# Mutating a minibinder against an HK97-gp10 family protein

Target, a putative phage morphogenesis protein of the HK97-gp10 family from Burkholderiaceae: MKEFKSFGAFANHLRRLSAEMPAVTAFVAECIGEHVEKRAKDSIGHYQSSAGAFPAWSPLRPSTEARKAALGYPADAPLLATGEMRDSISHTVVRRMLSASVVVGSPDQKMVYHEFGTSKMPPRPVLGPAMFHAKEDIERIGAVTLFAFLAGKTWRLKK

Starting binder, 78 residues: MIDIFAELYEKAFKKMAEKAKNKKELKEILEYLNAFIAFLKEKLKNIDEDDDEAKFIKKLIKILKKVRKDLKKKIKKQ

Here is the predicted structure of the unmutated complex.
Amino acid sequence: MKEFKSFGAFANHLRRLSAEMPAVTAFVAECIGEHVEKRAKDSIGHYQSSAGAFPAWSPLRPSTEARKAALGYPADAPLLATGEMRDSISHTVVRRMLSASVVVGSPDQKMVYHEFGTSKMPPRPVLGPAMFHAKEDIERIGAVTLFAFLAGKTWRLKK
Amino acid sequence: MIDIFAELYEKAFKKMAEKAKNKKELKEILEYLNAFIAFLKEKLKNIDEDDDEAKFIKKLIKILKKVRKDLKKKIKKQ
């Protein structure tokens, strides 16, 4: 890191922050969105253990497994039939000046039913556990990127 | 919705301080932290007080002032 030798050096640092901050925050937010989305998609078809307050996925009923097998779907792969729900999961970055918000979700109503359960089926949450498991990795990756940026270094080093 | 940027900025400066090898490097980090806080205060002047961005910036300034206090203590102990 470099000390500020003059008013001009200090002013140049502030200009750099103002010019680059939107790009840095958008990059970090996109990395977060991609990571959480991937975790959510990858969990579909595989029984999940509990994650914080989110319950483990209950076994499929034998009748459900038989029906899936009769239709040509993987009988032992919870929440996975055609893959349509999994493929509908996406993320959106809402940009701000010094931060960004990331929304990970799906327009498929089945996601809501599985996330919270219904009177007829137990919850098998997808999005909550994905965010729970991703938090430490995202904080590490995000902090490394911001660290490089704030130190005046090249920050676009990871893809 | 995921919004962890205040924590990310905080962790970035703490990581800088952890990686510092000597008092000179800690003082350089303090200079960057002071510059960033000044930058945030300047940006806050141009933003509507009711804007969510203004609320974020105020929160971040509070967090970073605490980091600065701890960094100054660490510098004195070296």

The site is a largely hydrophobic surface formed by the target's helices, its N-terminal tail, and a loop and strand running from Arg96 to Val104. The binder's N-terminus lies along that strand, and its helix 1 runs past target Val28, Glu139 and Leu146. Helix 2 covers the target's tail and Leu17, while helix 3 meets the loop around target Leu98.

All structures and binding effects here are computed predictions, not measurements.

## Round 1: Glu31 to Met

Swapping Glu31 to Met is predicted to make a much stronger binder. In helix 2, Glu31 sits close to the like charge of target Glu3. Methionine gives up a hydrogen bond to the backbone of target Phe4 but packs against Lys2, Glu3 and Phe4, so the gain plausibly comes from replacing repulsion with flexible, nonpolar contact. The mutation is carried forward.

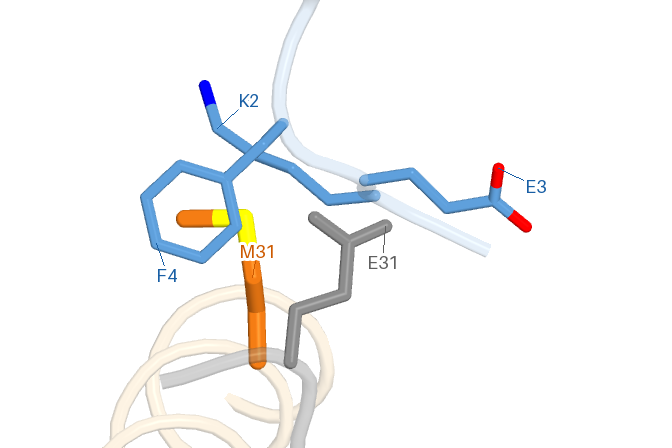
Glu31 to Met, with the old side chain in gray, the new one in orange, and target Lys2, Glu3 and Phe4 in blue. Here and below, any dashes link polar atoms that lie close in one sampled model; some don't hold up in repeat predictions, and the text doesn't count them.

## Round 2: Glu7 to Arg and Lys27 to Glu

With Glu7 to Arg and Lys27 to Glu on the binder, predicted binding is about level with the best design so far. Arg7 removes a like charge near target Glu139 but only grazes that residue, and position 27 rests on target Met1 either way. Binder Ile2 loses its backbone hydrogen bond to target Val102, which may offset any benefit. The pair is not kept.

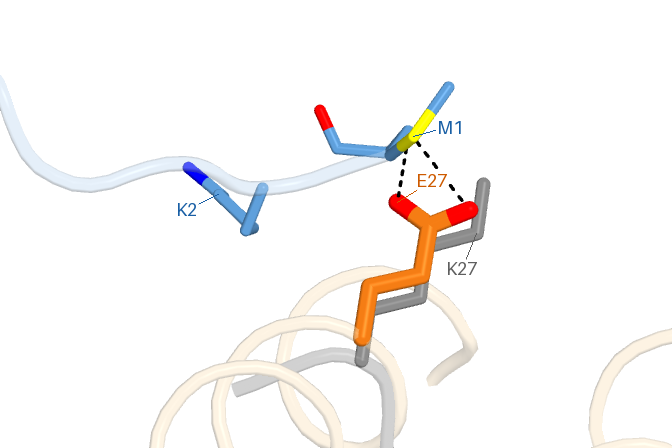
Lys27 to Glu, with target Met1 and Lys2.

## Round 3: Leu8 to Met

When introduced into this binder, Leu8 to Met greatly impairs predicted binding. Leu8, in helix 1, lies against target Glu139, Gly142 and Leu146. Methionine leaves Leu146 and reaches target Val28, Ile32 and Ile138, while binder Ile2 loses its backbone bond to Val102. The longer side chain finds new neighbors but seems to fit less well than branched leucine.

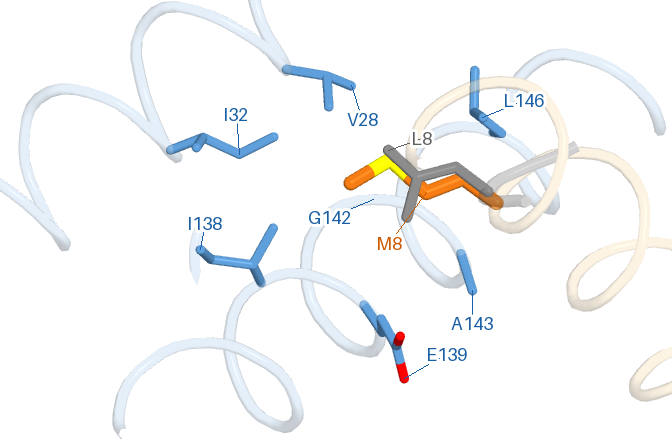
Leu8 to Met, with target Val28, Ile32, Ile138, Glu139, Gly142 and Leu146.

## Round 4: Lys43 to Asn

Changing Lys43 to Asn is expected to leave a weaker binder. Lys43, in helix 2, donates a hydrogen bond to target Ser18. Asparagine is probably too short to span that gap, and instead sets its polar amide against nonpolar target Leu98. Binder Phe5 and Leu8 also lose contact with target Leu146.

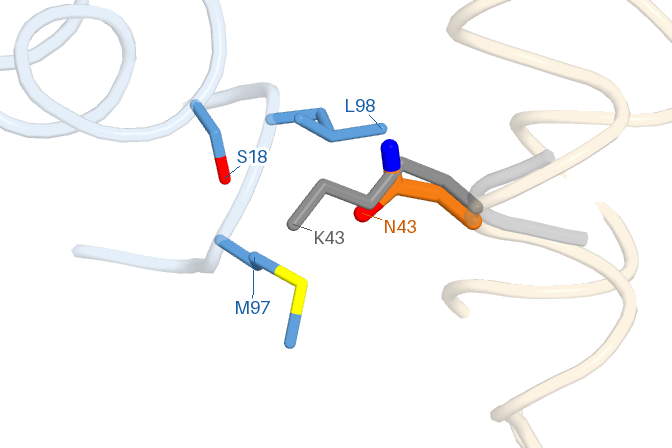
Lys43 to Asn, with target Ser18, Met97 and Leu98.

## Round 5: Ala6 to His and Lys27 to Glu

With Ala6 to His and Lys27 to Glu, computed binding rises above the best design so far. Glu27 still rests on target Met1 and adds a hydrogen bond to its backbone, while position 6 has no stable target contact before or after. The new bond may help, but Glu27 brought no net gain alongside Arg7 in round 2, so neither mutation can be credited alone. Both are carried forward, joining Met31.

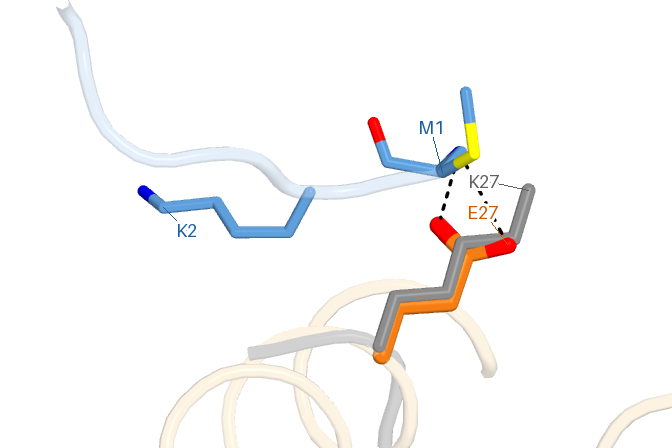
Lys27 to Glu, with target Met1 and Lys2.

## Round 6: Tyr9 to Lys

Introducing Tyr9 to Lys severely impairs modelled binding. From helix 1, the tyrosine nestles among target Met21, Leu98, Leu146 and Leu150 and hydrogen-bonds to the Leu98 backbone. Lysine trades all of this for contact with target Glu139 in a shifted pose. A charged, flexible chain is probably a poor substitute for a ring in this hydrophobic pocket.

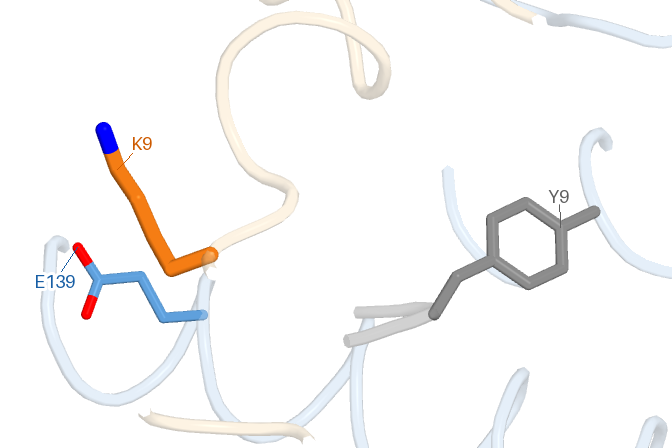
Tyr9 to Lys, with target Glu139 and the old binder laid onto the new pose.

## Round 7: Leu8 to Met and Lys15 to Leu

Swapping Leu8 to Met and Lys15 to Leu is predicted to give a much weaker binder. Met8 again leaves target Leu146 for Val28 and Ile32, and binder Phe5 loses Leu146 too. Position 15 stays peripheral, brushing target Ala143 as lysine and Val144 as leucine, so its added hydrophobicity appears to find little to cover.

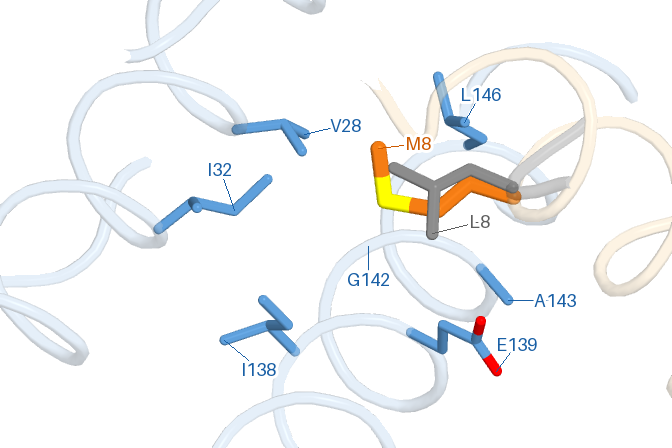
Leu8 to Met, with target Val28, Ile32, Glu139, Gly142 and Leu146.

## Round 8: Tyr9 to Leu and Leu40 to Ile

With Tyr9 to Leu and Leu40 to Ile, predicted binding falls far below the best design so far. The binder cannot be placed reliably, so its new contacts are unknown. Leu40 only skims target Leu98, whereas Tyr9 fills a pocket. Losing the ring and hydroxyl is the likelier cause, though the two mutations are not separated.

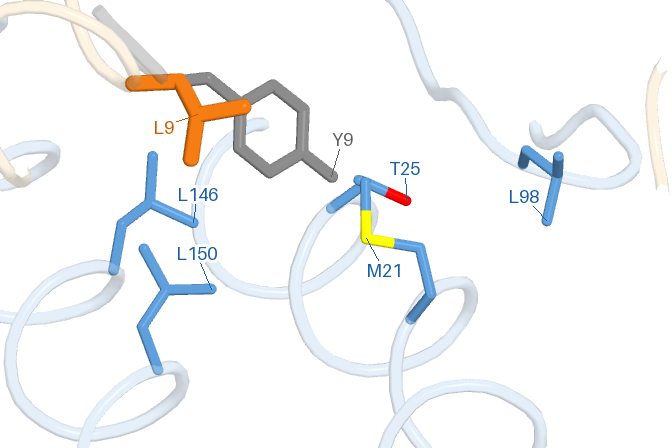
Tyr9 to Leu, with target Met21, Thr25, Leu98, Leu146 and Leu150.

## Round 9: Leu8 to Met

Introduced into the binder that now carries His6 and Glu27, Leu8 to Met sharply reduces computed binding. Once more methionine exchanges target Leu146 for Val28 and Ile32, and binder Phe5 comes off Leu146. This mutation therefore suffices for a large loss without the Leu15 of round 7.

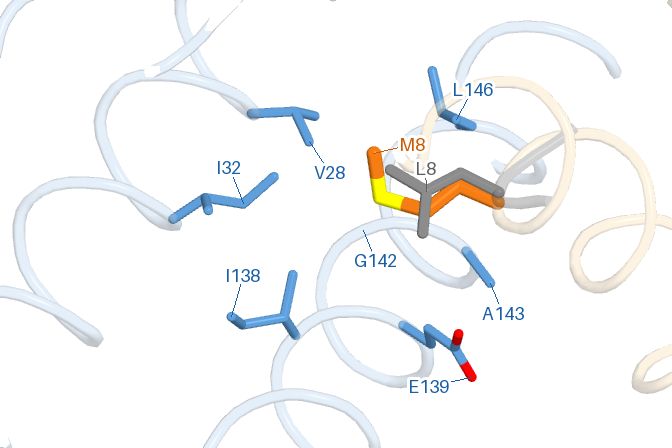
Leu8 to Met, with target Val28, Ile32, Glu139, Gly142 and Leu146.

## Round 10: Met1 to Leu

Changing binder Met1 to Leu is expected to weaken binding greatly. Methionine lies over Ser101 and Val103 of the target strand, whereas leucine moves to target Val102 and Met131. Binder Ile2 loses its packing against target Ile32 and Val102, along with its backbone bond. Leucine seems to take over part of its neighbor's place, disturbing the pairing with the strand.

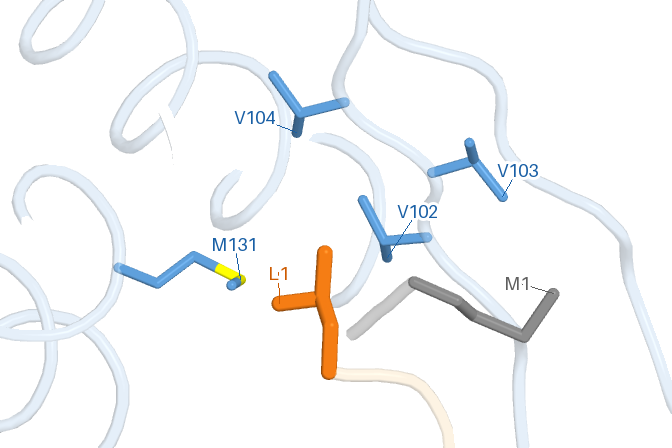
Binder Met1 to Leu, with target Val102, Val103, Val104 and Met131 and the old binder laid onto the new pose.

## Round 11: Asp3 to Tyr and Tyr32 to Val

With Asp3 to Tyr and Tyr32 to Val, modelled binding is down steeply from the best design so far. Position 3 gives up its salt bridge to target Arg96 and takes on contacts that belonged to binder Ile2, with target Ile32, Met131 and the Val102 backbone. This suggests that the N-terminus slips along the strand. In helix 2, Val32 touches target Phe147, Leu150 and Ala151 but loses Phe4, His13 and the hydrogen bond to the Ala151 backbone. Either change could be costly.

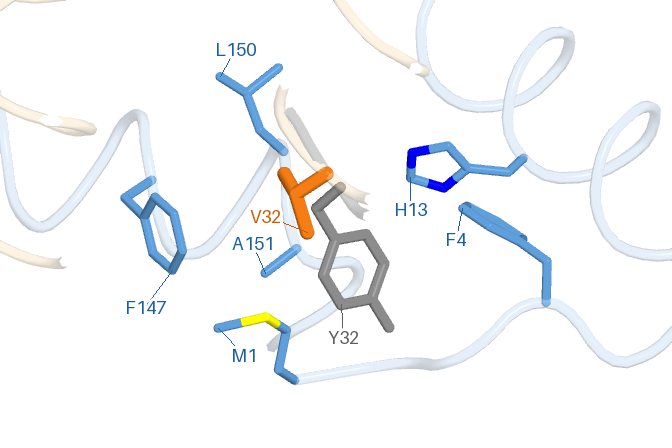
Tyr32 to Val, with target Phe4, His13, Phe147, Leu150 and Ala151.

## Round 12: Phe13 to Asp and Glu27 to Arg

Introduced together, Phe13 to Asp and Glu27 to Arg greatly impair predicted binding. No dependable pose emerges, so only the old contacts offer clues. Aspartate would put a charge where the ring covers target Phe147 and Leu150, and arginine reverses the charge of the residue that hydrogen-bonds to target Met1.

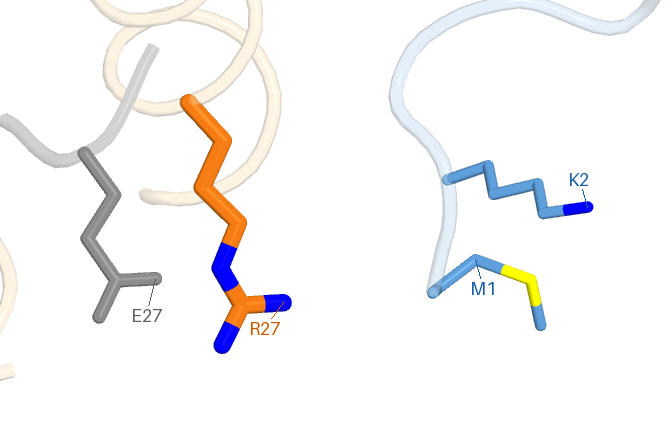
Glu27 to Arg, with target Met1 and Lys2.

## Round 13: Asp3 to Pro and Tyr9 to Ile

Swapping Asp3 to Pro and Tyr9 to Ile is predicted to leave a far weaker binder. Proline loses the salt bridge to target Arg96 and finds no lasting contact, and binder Ile2 loses its backbone bond. Ile9 scarcely reaches target Met21, Leu146 and Leu150. The effects are entangled, but as in round 8, hydrophobicity alone seems insufficient at position 9.

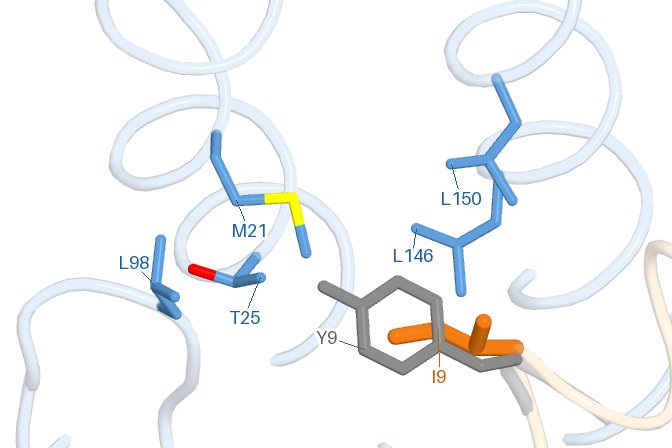
Tyr9 to Ile, with target Met21, Thr25, Leu98, Leu146 and Leu150.

## Round 14: Met16 to Phe and Tyr32 to Val

With Met16 to Phe and Tyr32 to Val, computed binding drops below the best design so far. Phe16 meets target Phe147, just as methionine does. Val32 contacts target Leu150 and Ala151 but again lacks tyrosine's hydrogen bond and its reach to Phe4 and His13. That points to valine's small size, although it is not tested alone.

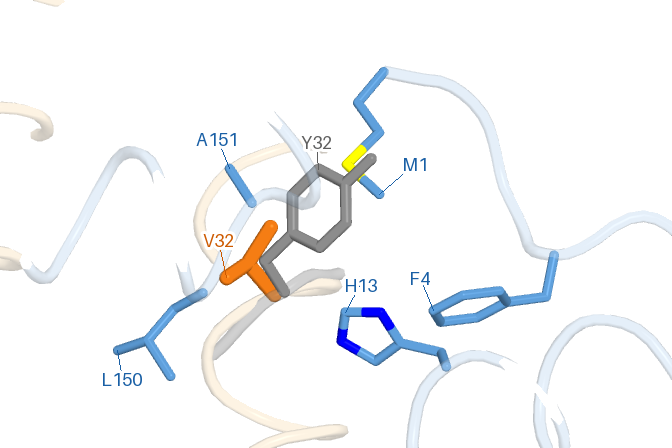
Tyr32 to Val, with target Phe4, His13, Leu150 and Ala151.

## Round 15: Lys11 to Tyr and Phe36 to Ile

In this binder, Lys11 to Tyr and Phe36 to Ile strongly impair predicted binding. Tyr11 lies against target Glu139 and Ala143 but cannot replace lysine's salt bridge to Glu139. The smaller Ile36 keeps target Met21 and exchanges Leu150 for Leu17. The lost charge pair and the lost aromatic packing may both contribute.

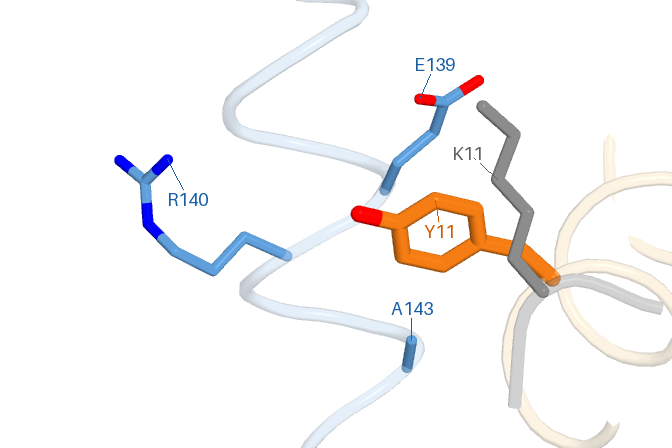
Lys11 to Tyr, with target Glu139, Arg140 and Ala143.

## Round 16: Ala38 to Leu and Ile57 to Tyr

Changing Ala38 to Leu and Ile57 to Tyr is expected to give a weaker binder. Leu38 makes fuller contact with target Phe10, and position 57 stays on target Leu98. However, binder Ile47 loses target Met97, and binder Glu53 loses its bond to the Leu98 backbone. The extra bulk may disturb the fit around this loop.

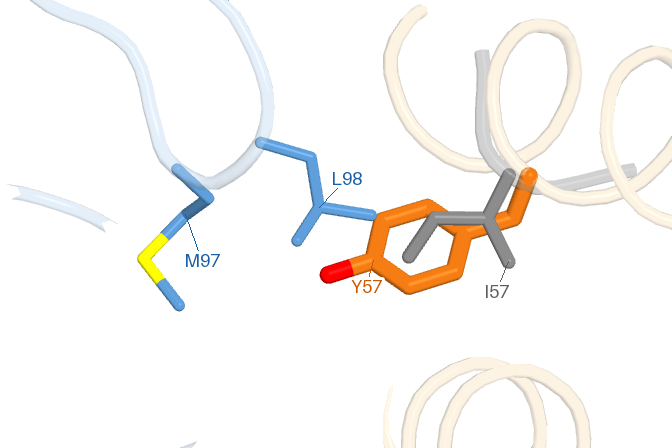
Ile57 to Tyr, with target Met97 and Leu98.

## Round 17: Ala38 to Thr

With Ala38 to Thr, predicted binding roughly matches the best design so far. Threonine settles against target Phe10, which alanine hardly reaches, and other contacts are unchanged. Extra contact at this edge of helix 2 seems to be worth little, and Ala38 stays.

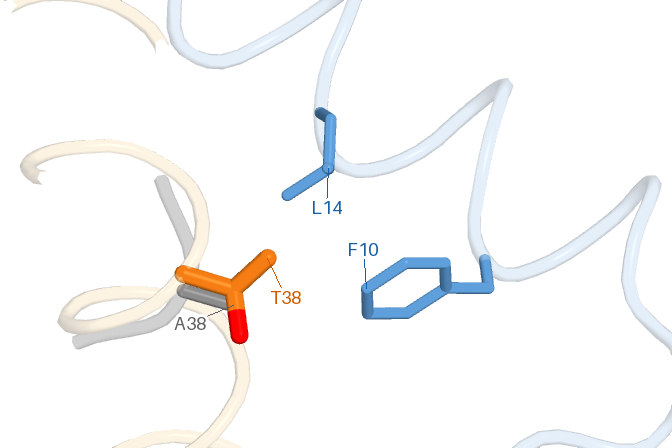
Ala38 to Thr, with target Phe10 and Leu14.

## Round 18: Met31 to Trp

Introducing Met31 to Trp greatly reduces modelled binding. Tryptophan leaves target Lys2 and Glu3 for Phe10 and His13, keeping Phe4 and hydrogen-bonding to its backbone. Meanwhile binder Leu8, Ala12 and Phe13 lose target Glu139, Ala143 and Phe147, respectively. The large ring may gain its local contacts at the expense of helix 1's seating.

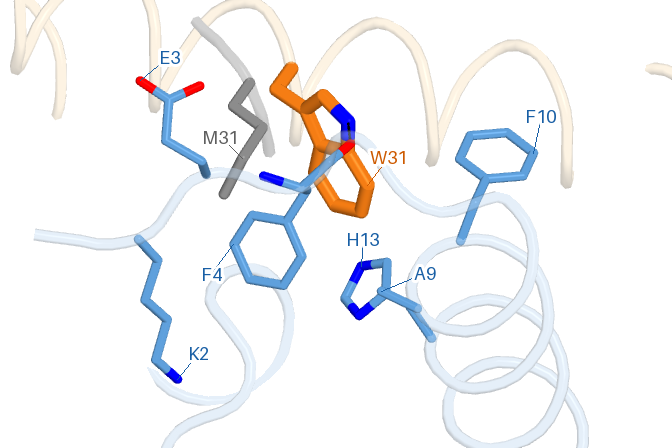
Met31 to Trp, with target Lys2, Glu3, Phe4, Phe10 and His13.

## Round 19: Phe56 to Lys

Swapping Phe56 to Lys is predicted to make a weaker binder. From helix 3, the ring covers target Leu98 and Ser99. Lysine instead hydrogen-bonds to target Ser101, and binder Phe5 shifts off target Val28 and Ala100. The polar bond apparently does not repay the lost packing.

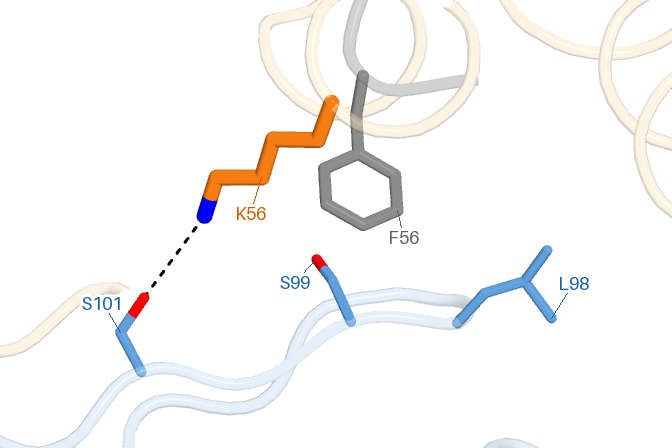
Phe56 to Lys, with target Leu98, Ser99 and Ser101.

## The final design

The best design overall comes from round 5 and is predicted to bind far better than the start. It carries Ala6 to His, Lys27 to Glu and Glu31 to Met.

Final sequence: MIDIFHELYEKAFKKMAEKAKNKKELEEILMYLNAFIAFLKEKLKNIDEDDDEAKFIKKLIKILKKVRKDLKKKIKKQ

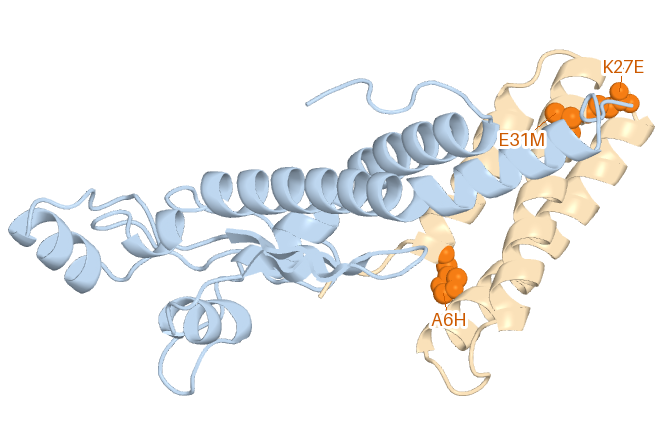
The whole final complex, with the target in pale blue, the binder in pale orange and the side chains that differ from the start as orange spheres.

## What this target wants from a binder

The predictions favor a closely fitted hydrophobic face. On binder helix 1, that means branched Leu8 beside target Leu146, and Tyr9 with both a pocket-filling ring and a hydrogen bond to the target Leu98 backbone. At the binder's N-terminus, Met1 appears to help keep Ile2 paired with the target strand. Position 31 does best with flexible, uncharged methionine near target Glu3, and position 56 with a ring over Leu98. Binder Phe13, Tyr32 and Phe36 also look worth keeping aromatic, though that evidence comes from paired mutations.

Around this face, the predictions favor polar side chains that reach a partner. Binder Lys43 with target Ser18 is the clearest case. Paired mutations give less direct support to binder Asp3, Lys11 and Glu27, which meet target Arg96, Glu139 and Met1, respectively.

They disfavor an acid or a bulky ring at position 31, charges in place of interface aromatics, and small aliphatic substitutes for the tyrosines. New contacts alone are a poor guide: Met8, Trp31 and Lys56 all make some, yet each costs contacts elsewhere and lowers predicted binding.